The surface that the binder covers on its target, a tail chaperonin from Bacillaceae, is assembled from helices, strands and loops, with hydrophobic side chains lying among polar and mostly acidic ones. The binder is a helical miniprotein of 94 residues.

Target sequence: MAKRFEKEEAFTENAQEETSVVKVGDKFDEDDVSKAEQEIFPGGPTYNELEKWKSMYAGEVYLTEFDEENIFVWRPIKRKEYKDIAKIPNADNFYKEERICEKAVLFPANYGFMQMTNGKAGIPTLLHELVLEKSGFAAKTGAMRLS

Starting binder sequence: SRLESAIKYARELIEFVAGGGVERMPSPEEAAAEIDAMAARIRLALNETDRFQLRMSTKSFKRAVRNGGPTEEEREKYLEVLRDNLSALEKQAQ

Here is the predicted structure of the unmutated complex.
């Protein structure tokens, strides 16, 4: 029972300053037009675009940086979207992972087959795992998180 | 307070960047370290998205410093972020 209180997730949150997943935060001051047009990183989406996506997806918008060339804004997928991908005939696991990423990714705007094929091989696999986690597929494997 | 500290360091970093402090440092590495120290204090009072923006803007600016810059454009781009951070923090302090 003692390990059950490893609500160490609070401390884990603090230890995860380099977390690859950041939920897009509170609304910026709407009267600041200059702020709305600022990119959240060089070449990235603007604050206005983030607010638009938050409005479209009930606030479930996430930001993940794998490296300087692989920064994503994405959202969870819905049950119907998952089922449509799962039903694709003759699709291997890699194809399905990529379709999940393609559905979830909001930025970059055209993240699809060519971008995944020409990029680092592990990115679509890692990203789809994050997407599924936020889409409700985060099942415990029988071990408590140690904090 | 954390908010008061963030406001202080935002003002200091703006002055450092705008006032030629980067060029007065003995090396680009020392300028980068000074920038990091000040930016870390600012980030403690920012929301998560602004914190991310500042972290990325600081990284980009440090790269410019290490590469023999910054150019005037690179300097103003970083200052825009810093000034917006200061403005937001000052509103929060009202």
């Amino acid at each position: 029972m003692a390990k059950r209180f490893e609500k160490e997730e609070a401390f884990t949150e603090n230890a995860q300053e380099e977390t690859s997943v950041v939920k897009v935060g509170d609304k910026f001051d709407e009267d600041d037009v200059s702020k709305a047009e600022q990119e959240i990183f060089p070449g990235g989406p603007t604050y206005n675009e983030l607010e638009k996506w938050k409005s479209m997806y009930a606030g479930e918008v996430y930001l993940t940086e794998f490296d300087e060339e692989n920064i994503f804004v994405w959202r969870p997928i819905k049950r119907k979207e998952y089922k449509d991908i799962a039903k694709i005939p003759n699709a291997d696991n890699f194809y399905k992972e990529e379709r999940i990423c393609e559905k979830a990714v909001l930025f970059p705007a055209n993240y699809g087959f060519m971008q995944m094929t020409n990029g680092k091989a592990g990115i679509p696999t890692l990203l789809h795992e994050l997407v599924l986690e936020k889409s409700g597929f985060a099942a415990k494997t029988g071990a408590m998180r140690l904090s | 307070s954390r908010l008061e500290s963030a406001i202080k360091y935002a003002r200091e970093l703006i002055e450092f960047v705008a006032g030629g402090g980067v060029e007065r440092m003995p090396s680009p590495e020392e300028a980068a370290a000074e920038i990091d120290a000040m930016a870390a204090r600012i980030r403690l009072a920012l929301n998560e998205t602004d914190r991310f923006q500042l972290r990325m803007s600081t990284k980009s600016f440090k790269r410019a410093v290490r590469n023999g810059g910054p150019t005037e454009e690179e300097r103003e781009k970083y200052l825009e972020v810093l000034r917006d951070n200061l403005s937001a923090l000052e509103k929060q302090a009202q």

At the outset, binder helix 3 lies against target I40, F41, Y47 and L63 and forms salt bridges with target K35, E65 and E68. Helix 4 runs past target D29, D32, S34 and Q38. All structures and effects described here come from computation, with no experimental measurement. Each candidate is compared with the parent sequence, meaning the best design so far, and residues belong to the binder unless assigned to the target.

What happens when helix 3 takes two tyrosines, T49Y+M56Y?

Prediction: The candidate scores far below the parent sequence. T49 hydrogen-bonds to the backbone of target G25 and rests on target Y47, while M56 lies against target F41 and E65. With the tyrosines, the binder cannot be placed reliably. Crowding by one or both rings is a plausible cause.

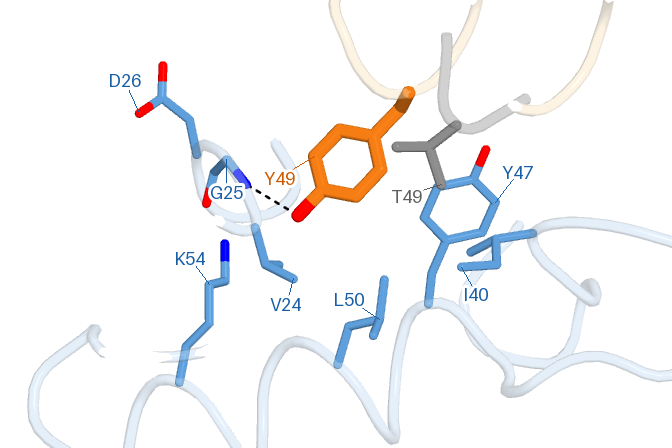
T49Y is shown with the old side chain in gray, the new one in orange, and target residues including G25, I40 and Y47 in blue. Throughout, dashed lines are the polar contacts of just the one model drawn; some don't hold up in repeat predictions, and the text doesn't count them.

How does the binder respond to R55M+K91H?

Prediction: This pair is computed to be highly unfavorable. The parent sequence has salt bridges from R55 to target E65 and from K91 to target D29, and the candidate finds no dependable binding arrangement. Methionine is neutral and histidine mostly so, which suggests that lost charge pairing is to blame, without saying at which position.

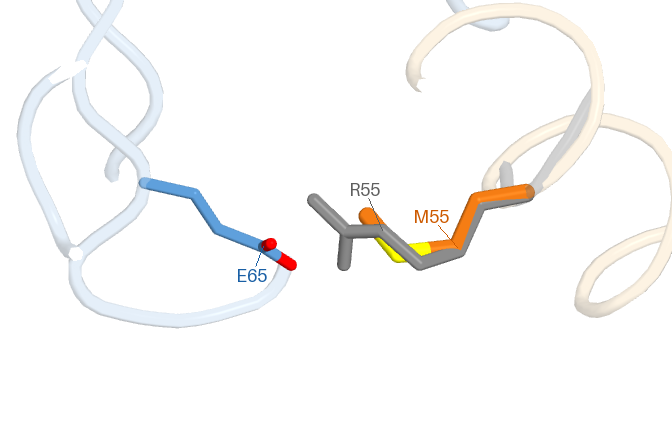
R55M is overlaid on the parent pose beside target E65.

What does M56V do on its own?

Prediction: The score is essentially unchanged, and methionine stays. Valine keeps the contact with target F41 but gives up the one with target E65, while F52 picks up target V22 and I71. A smaller hydrophobic side chain appears sufficient here.

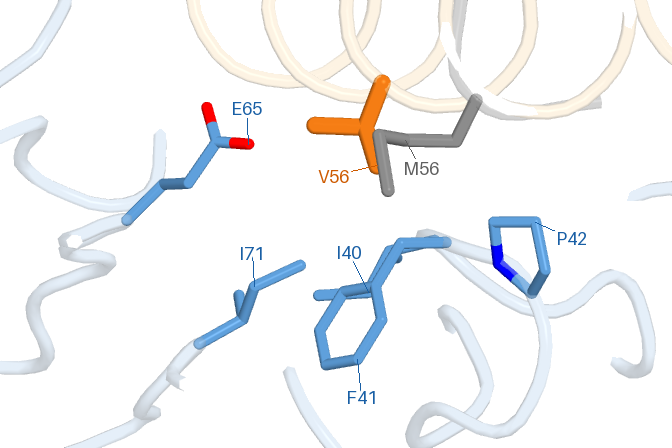
M56V appears with target I40, F41, P42, E65 and I71.

What about two leucines in helix 3, T49L+F52L?

Prediction: Predicted binding is much weaker. T49 normally meets target G25 and Y47, and the F52 ring sits against target F41 and L63, but the candidate has no trustworthy pose. Leucine may fit poorly at 49, fail to replace a flat ring at 52, or both.

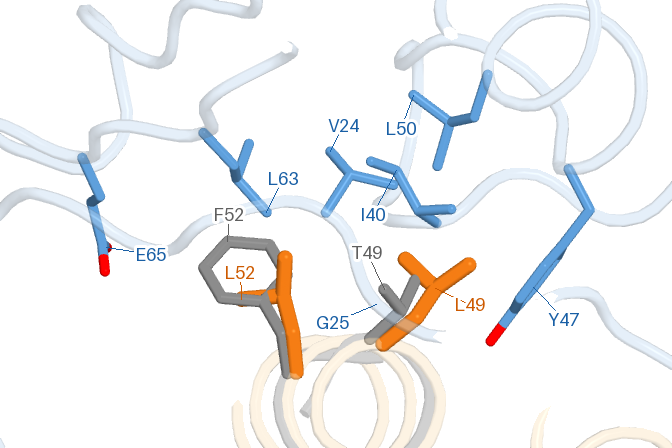
T49L+F52L is laid onto the parent pose near target G25, I40, Y47 and L63.

And if the partner change lies in helix 4, as in F52L+N85L?

Prediction: This candidate is also far inferior by the score, and its placement is again uncertain. N85 has no lasting contact with the target, so suspicion falls on removing the ring that meets target F41 and L63. An effect of L85 on the binder itself cannot be excluded.

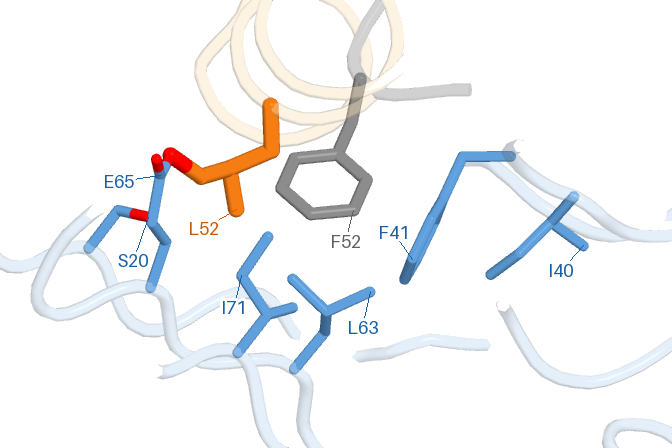
F52L is seen among target I40, F41, L63, E65 and I71.

What follows when two aspartates become leucines, D50L+D84L?

Prediction: The changes are predicted to weaken binding. D50 forms a salt bridge with target K35 and a hydrogen bond with target Y47. D84 hydrogen-bonds to target Q38 but sits near the like charge of target D32. No reliable complex emerges, and since leucine side chains can make none of these bonds, the losses may outweigh any relief from repulsion.

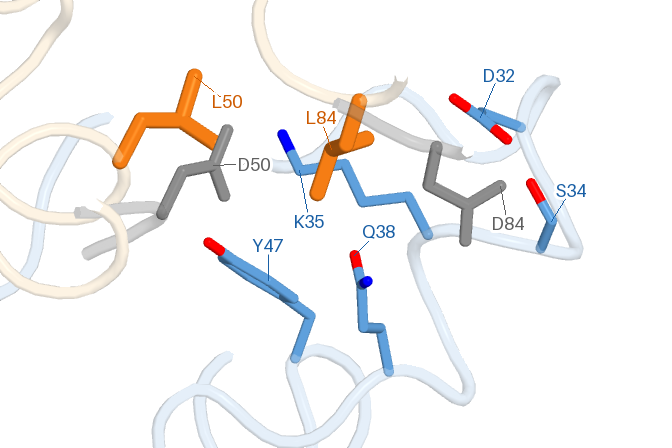
D50L+D84L is drawn with target D32, K35, Q38 and Y47.

Where does the aromatic pair F52Y+S60W leave the design?

Prediction: It scores about level with the parent sequence and is not adopted. Y52 keeps target L63, loses target F41 and adds a hydrogen bond to target E65. W60 rests on target P42, which serine only grazes, and D84 comes against target K35. The new contacts bring no net gain, though position 52 seems to accept another ring.

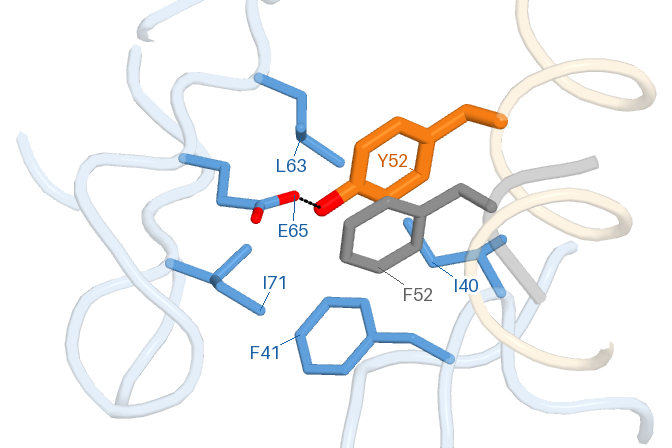
F52Y is shown beside target F41, L63, E65 and I71.

What is the effect of the single change D84S?

Prediction: Predicted binding is much stronger, and this candidate becomes the parent sequence. Serine removes the negative charge near target D32 and hydrogen-bonds to target K35 in place of target Q38. Q53 also gains a hydrogen bond to target K35. The likely explanation is that a small neutral side chain ends the repulsion while remaining polar enough for its surroundings.

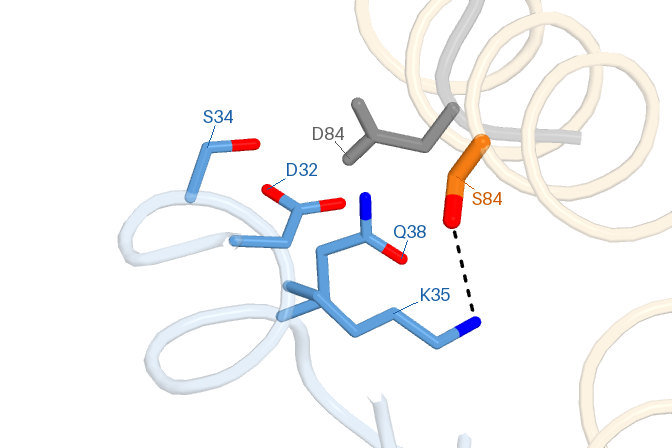
D84S sits among target D32, S34, K35 and Q38.

With S84 in place, what does the charge reversal R63E do?

Prediction: It is computed to be roughly neutral, so arginine remains. The salt bridge from position 63 to target E68 disappears, but K59 takes up that partner, which may compensate. The contacts of Q53 with target K35 and of M56 with target E65 also lapse, with no evident net cost.

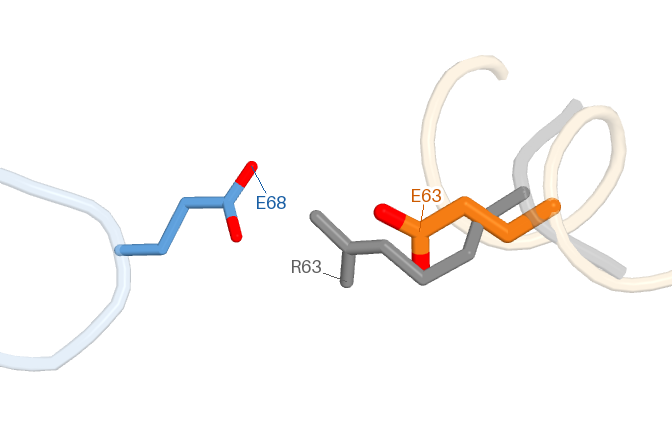
R63E is pictured with target E68.

How does helix 4 fare with E80A+S87R?

Prediction: The candidate scores above the parent sequence, and both changes are carried forward. Where S87 has no steady partner, R87 forms a salt bridge with target D32 and a hydrogen bond with target S34. E80 leans on target Q38 in the parent sequence, whereas A80 hydrogen-bonds to it through the backbone. Elsewhere, K59 gains target E68 and Q53 loses its bond to target K35. Both changes make the binder less negative, which should suit this acidic surface, but their contributions cannot be separated.

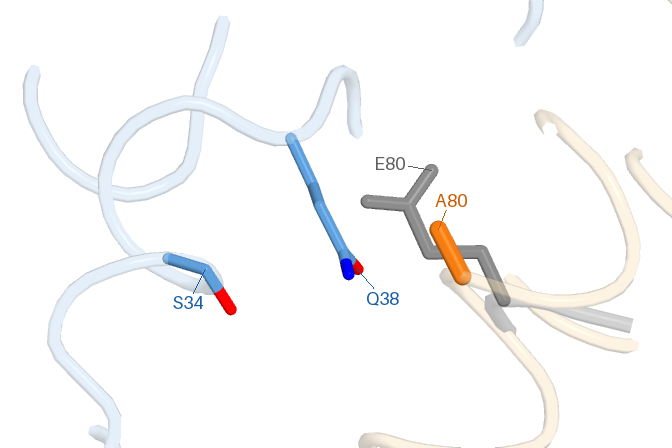
E80A appears next to target S34 and Q38.

What comes of T49V+K91T?

Prediction: The pair is computed to be favorable and joins the parent sequence. T49 by now touches only target Y47, while V49 nestles against target V24, I40 and Y47 as the binder shifts. Valine has threonine's shape with a methyl in place of the hydroxyl, so it plausibly suits this hydrophobic spot without the bulk of leucine or tyrosine. T91 gives up the salt bridge to target D29, which appears dispensable in this setting.

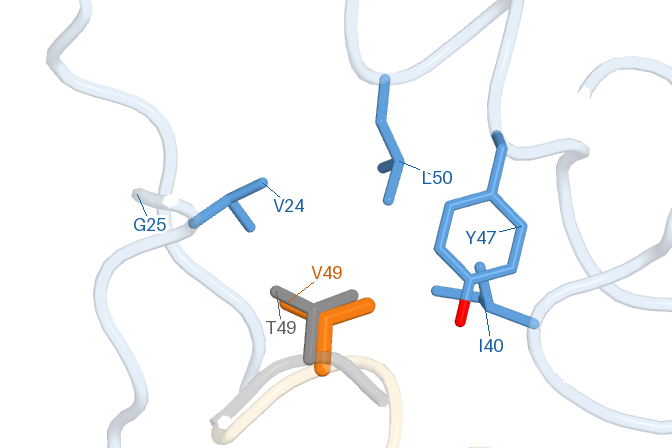
T49V is shown with target V24, G25, I40, Y47 and L50.

What if the positive charge moves along helix 4, through V81K+R87L?

Prediction: The changes are predicted to weaken binding sharply. V81 only brushes target Q38, whereas R87 pairs with target D32, and the candidate has no well-defined position on the target. Loss of that salt bridge is the simplest reading, although lysine at 81 could be disruptive too.

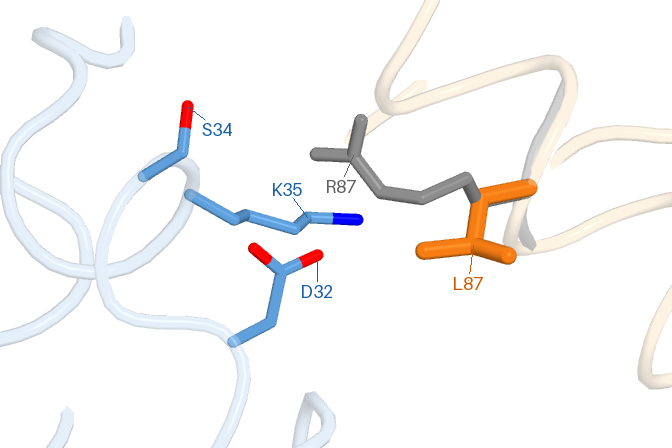
R87L is superimposed on the parent pose near target D32, S34 and K35.

How does Q53W, in the middle of the interface, turn out?

Prediction: It scores far below the parent sequence. Q53 hydrogen-bonds to target Q38, Y47 and the E39 backbone, and it lies against target I40 and Y47. With tryptophan, no convincing complex is obtained. This change stands alone, so the loss belongs to position 53, where a bulky ring probably neither fits nor reproduces the amide's hydrogen bonds.

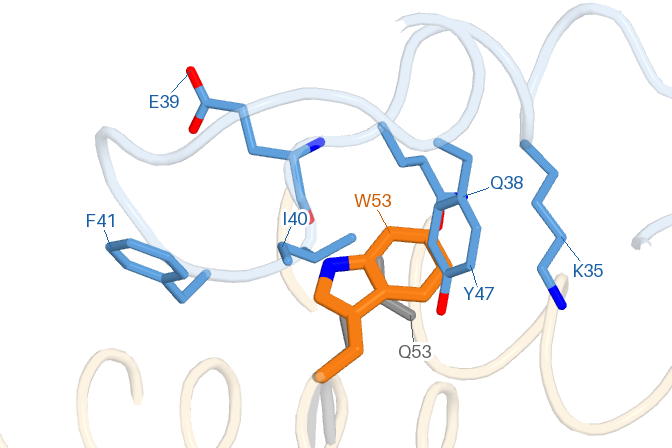
Q53W is laid onto the parent pose among target Q38, E39, I40 and Y47.

What does N47E+E48N do where the loop enters helix 3?

Prediction: Predicted binding is about the same, and the parent sequence is retained. E47 loses the contact that N47 makes with target D26, while N48 touches target V22 just as glutamate does. The binder shifts, and this edge of the interface seems tolerant.

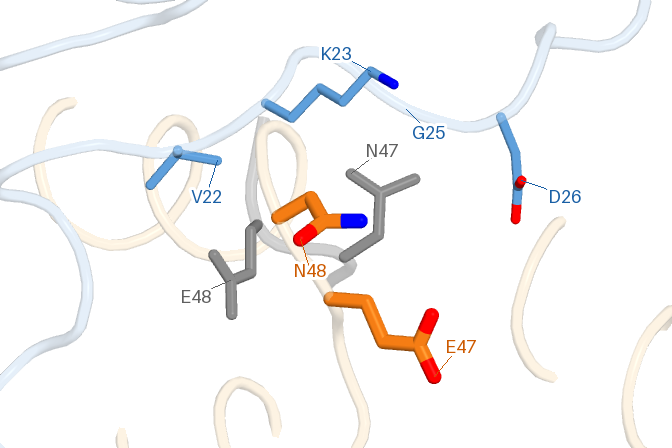
N47E+E48N is drawn with target V22, K23, G25 and D26.

How does F52M+K59R compare?

Prediction: It is markedly inferior by the score. In the parent sequence, F52 contacts target F41, L63, E65 and I71, whereas M52 reaches target V22 and L63. R59 keeps lysine's salt bridge to target E68 and adds one to target E65, and M56 gains target E65 and I71. These additions do not rescue the candidate, which suggests, as the leucine variants do, that the ring at 52 matters.

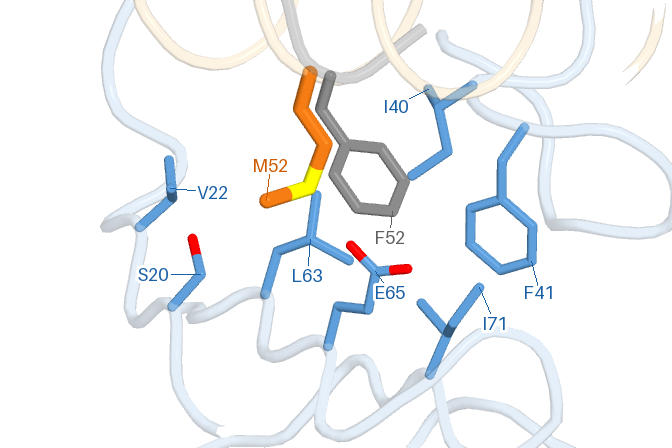
F52M appears among target V22, F41, L63, E65 and I71.

What is the result of D50E+R55M?

Prediction: This combination is computed to be unfavorable. E50 preserves the salt bridge to target K35 but loses the hydrogen bond to target Y47, perhaps because it is longer than aspartate. M55 hardly reaches target E65, with which arginine forms a salt bridge. Either loss could account for the decline.

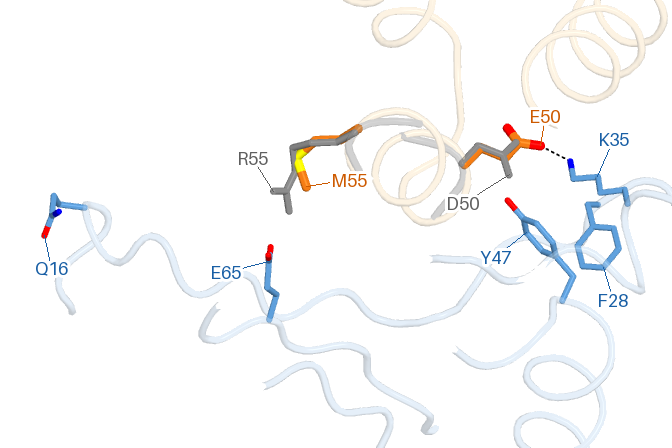
D50E+R55M is shown with target residues including K35, Y47 and E65.

And what happens with two amide side chains, R55N+S84Q?

Prediction: Predicted binding is far weaker. N55 loses the salt bridge to target E65 and finds no steady replacement. S84 at this stage touches target K35 and hydrogen-bonds to target Q38, while Q84 touches both without that bond. The salt bridge from K77 to target E39 also goes. Lost charge at 55 and extra length at 84 may each contribute.

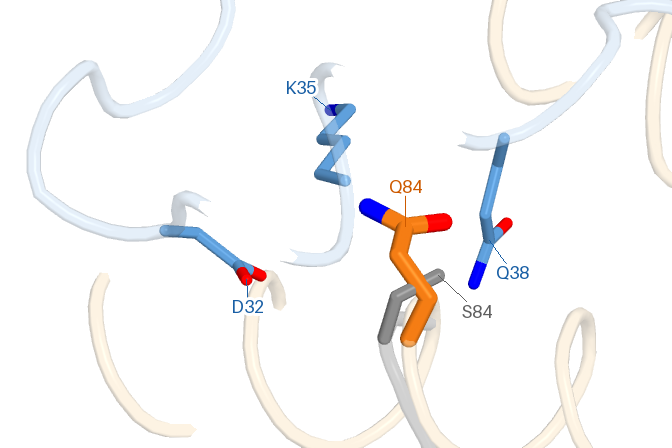
S84Q is seen beside target D32, K35 and Q38.

The best design in the series carries T49V+E80A+D84S+S87R+K91T. It scores far above the starting binder, and its interface is predicted with confidence.

Final binder sequence: SRLESAIKYARELIEFVAGGGVERMPSPEEAAAEIDAMAARIRLALNEVDRFQLRMSTKSFKRAVRNGGPTEEEREKYLAVLRSNLRALETQAQ

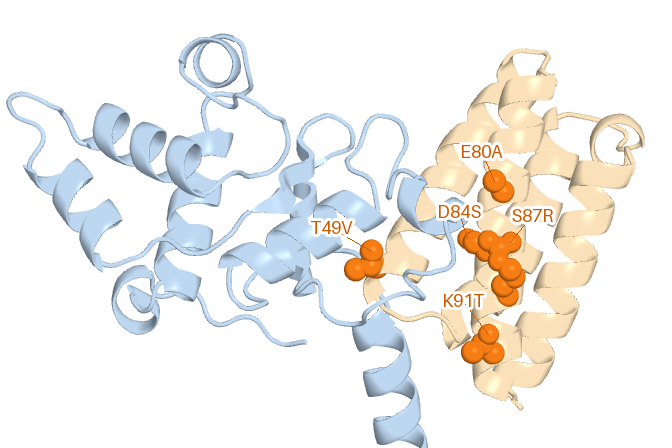
The whole final complex is shown with the target in pale blue, the binder in pale orange and the side chains that differ from the start as orange spheres.

What, then, does this target want from a binder? On helix 3, the predictions favor a compact hydrophobic residue at 49 against target V24, I40 and Y47, an aromatic ring at 52 by target F41 and L63, and glutamine at 53 bonded to target Q38, E39 and Y47. Around these, they favor aspartate at 50 for target K35 and Y47, and arginine at 55 for target E65. On helix 4, they favor a small, neutral, polar residue at 84 and arginine at 87 facing target D32. Methionine and valine serve about equally at 56, and positions 47, 48, 60, 63 and 91 show some latitude.

The predictions argue against a negative charge beside target D32, bulky side chains at 49 or 53, a nonaromatic residue at 52, and removal of the charges at 50, 55 or 87. The preferences at 53 and 84 rest on single changes and are the firmest, while the others are inferred from changes made in pairs.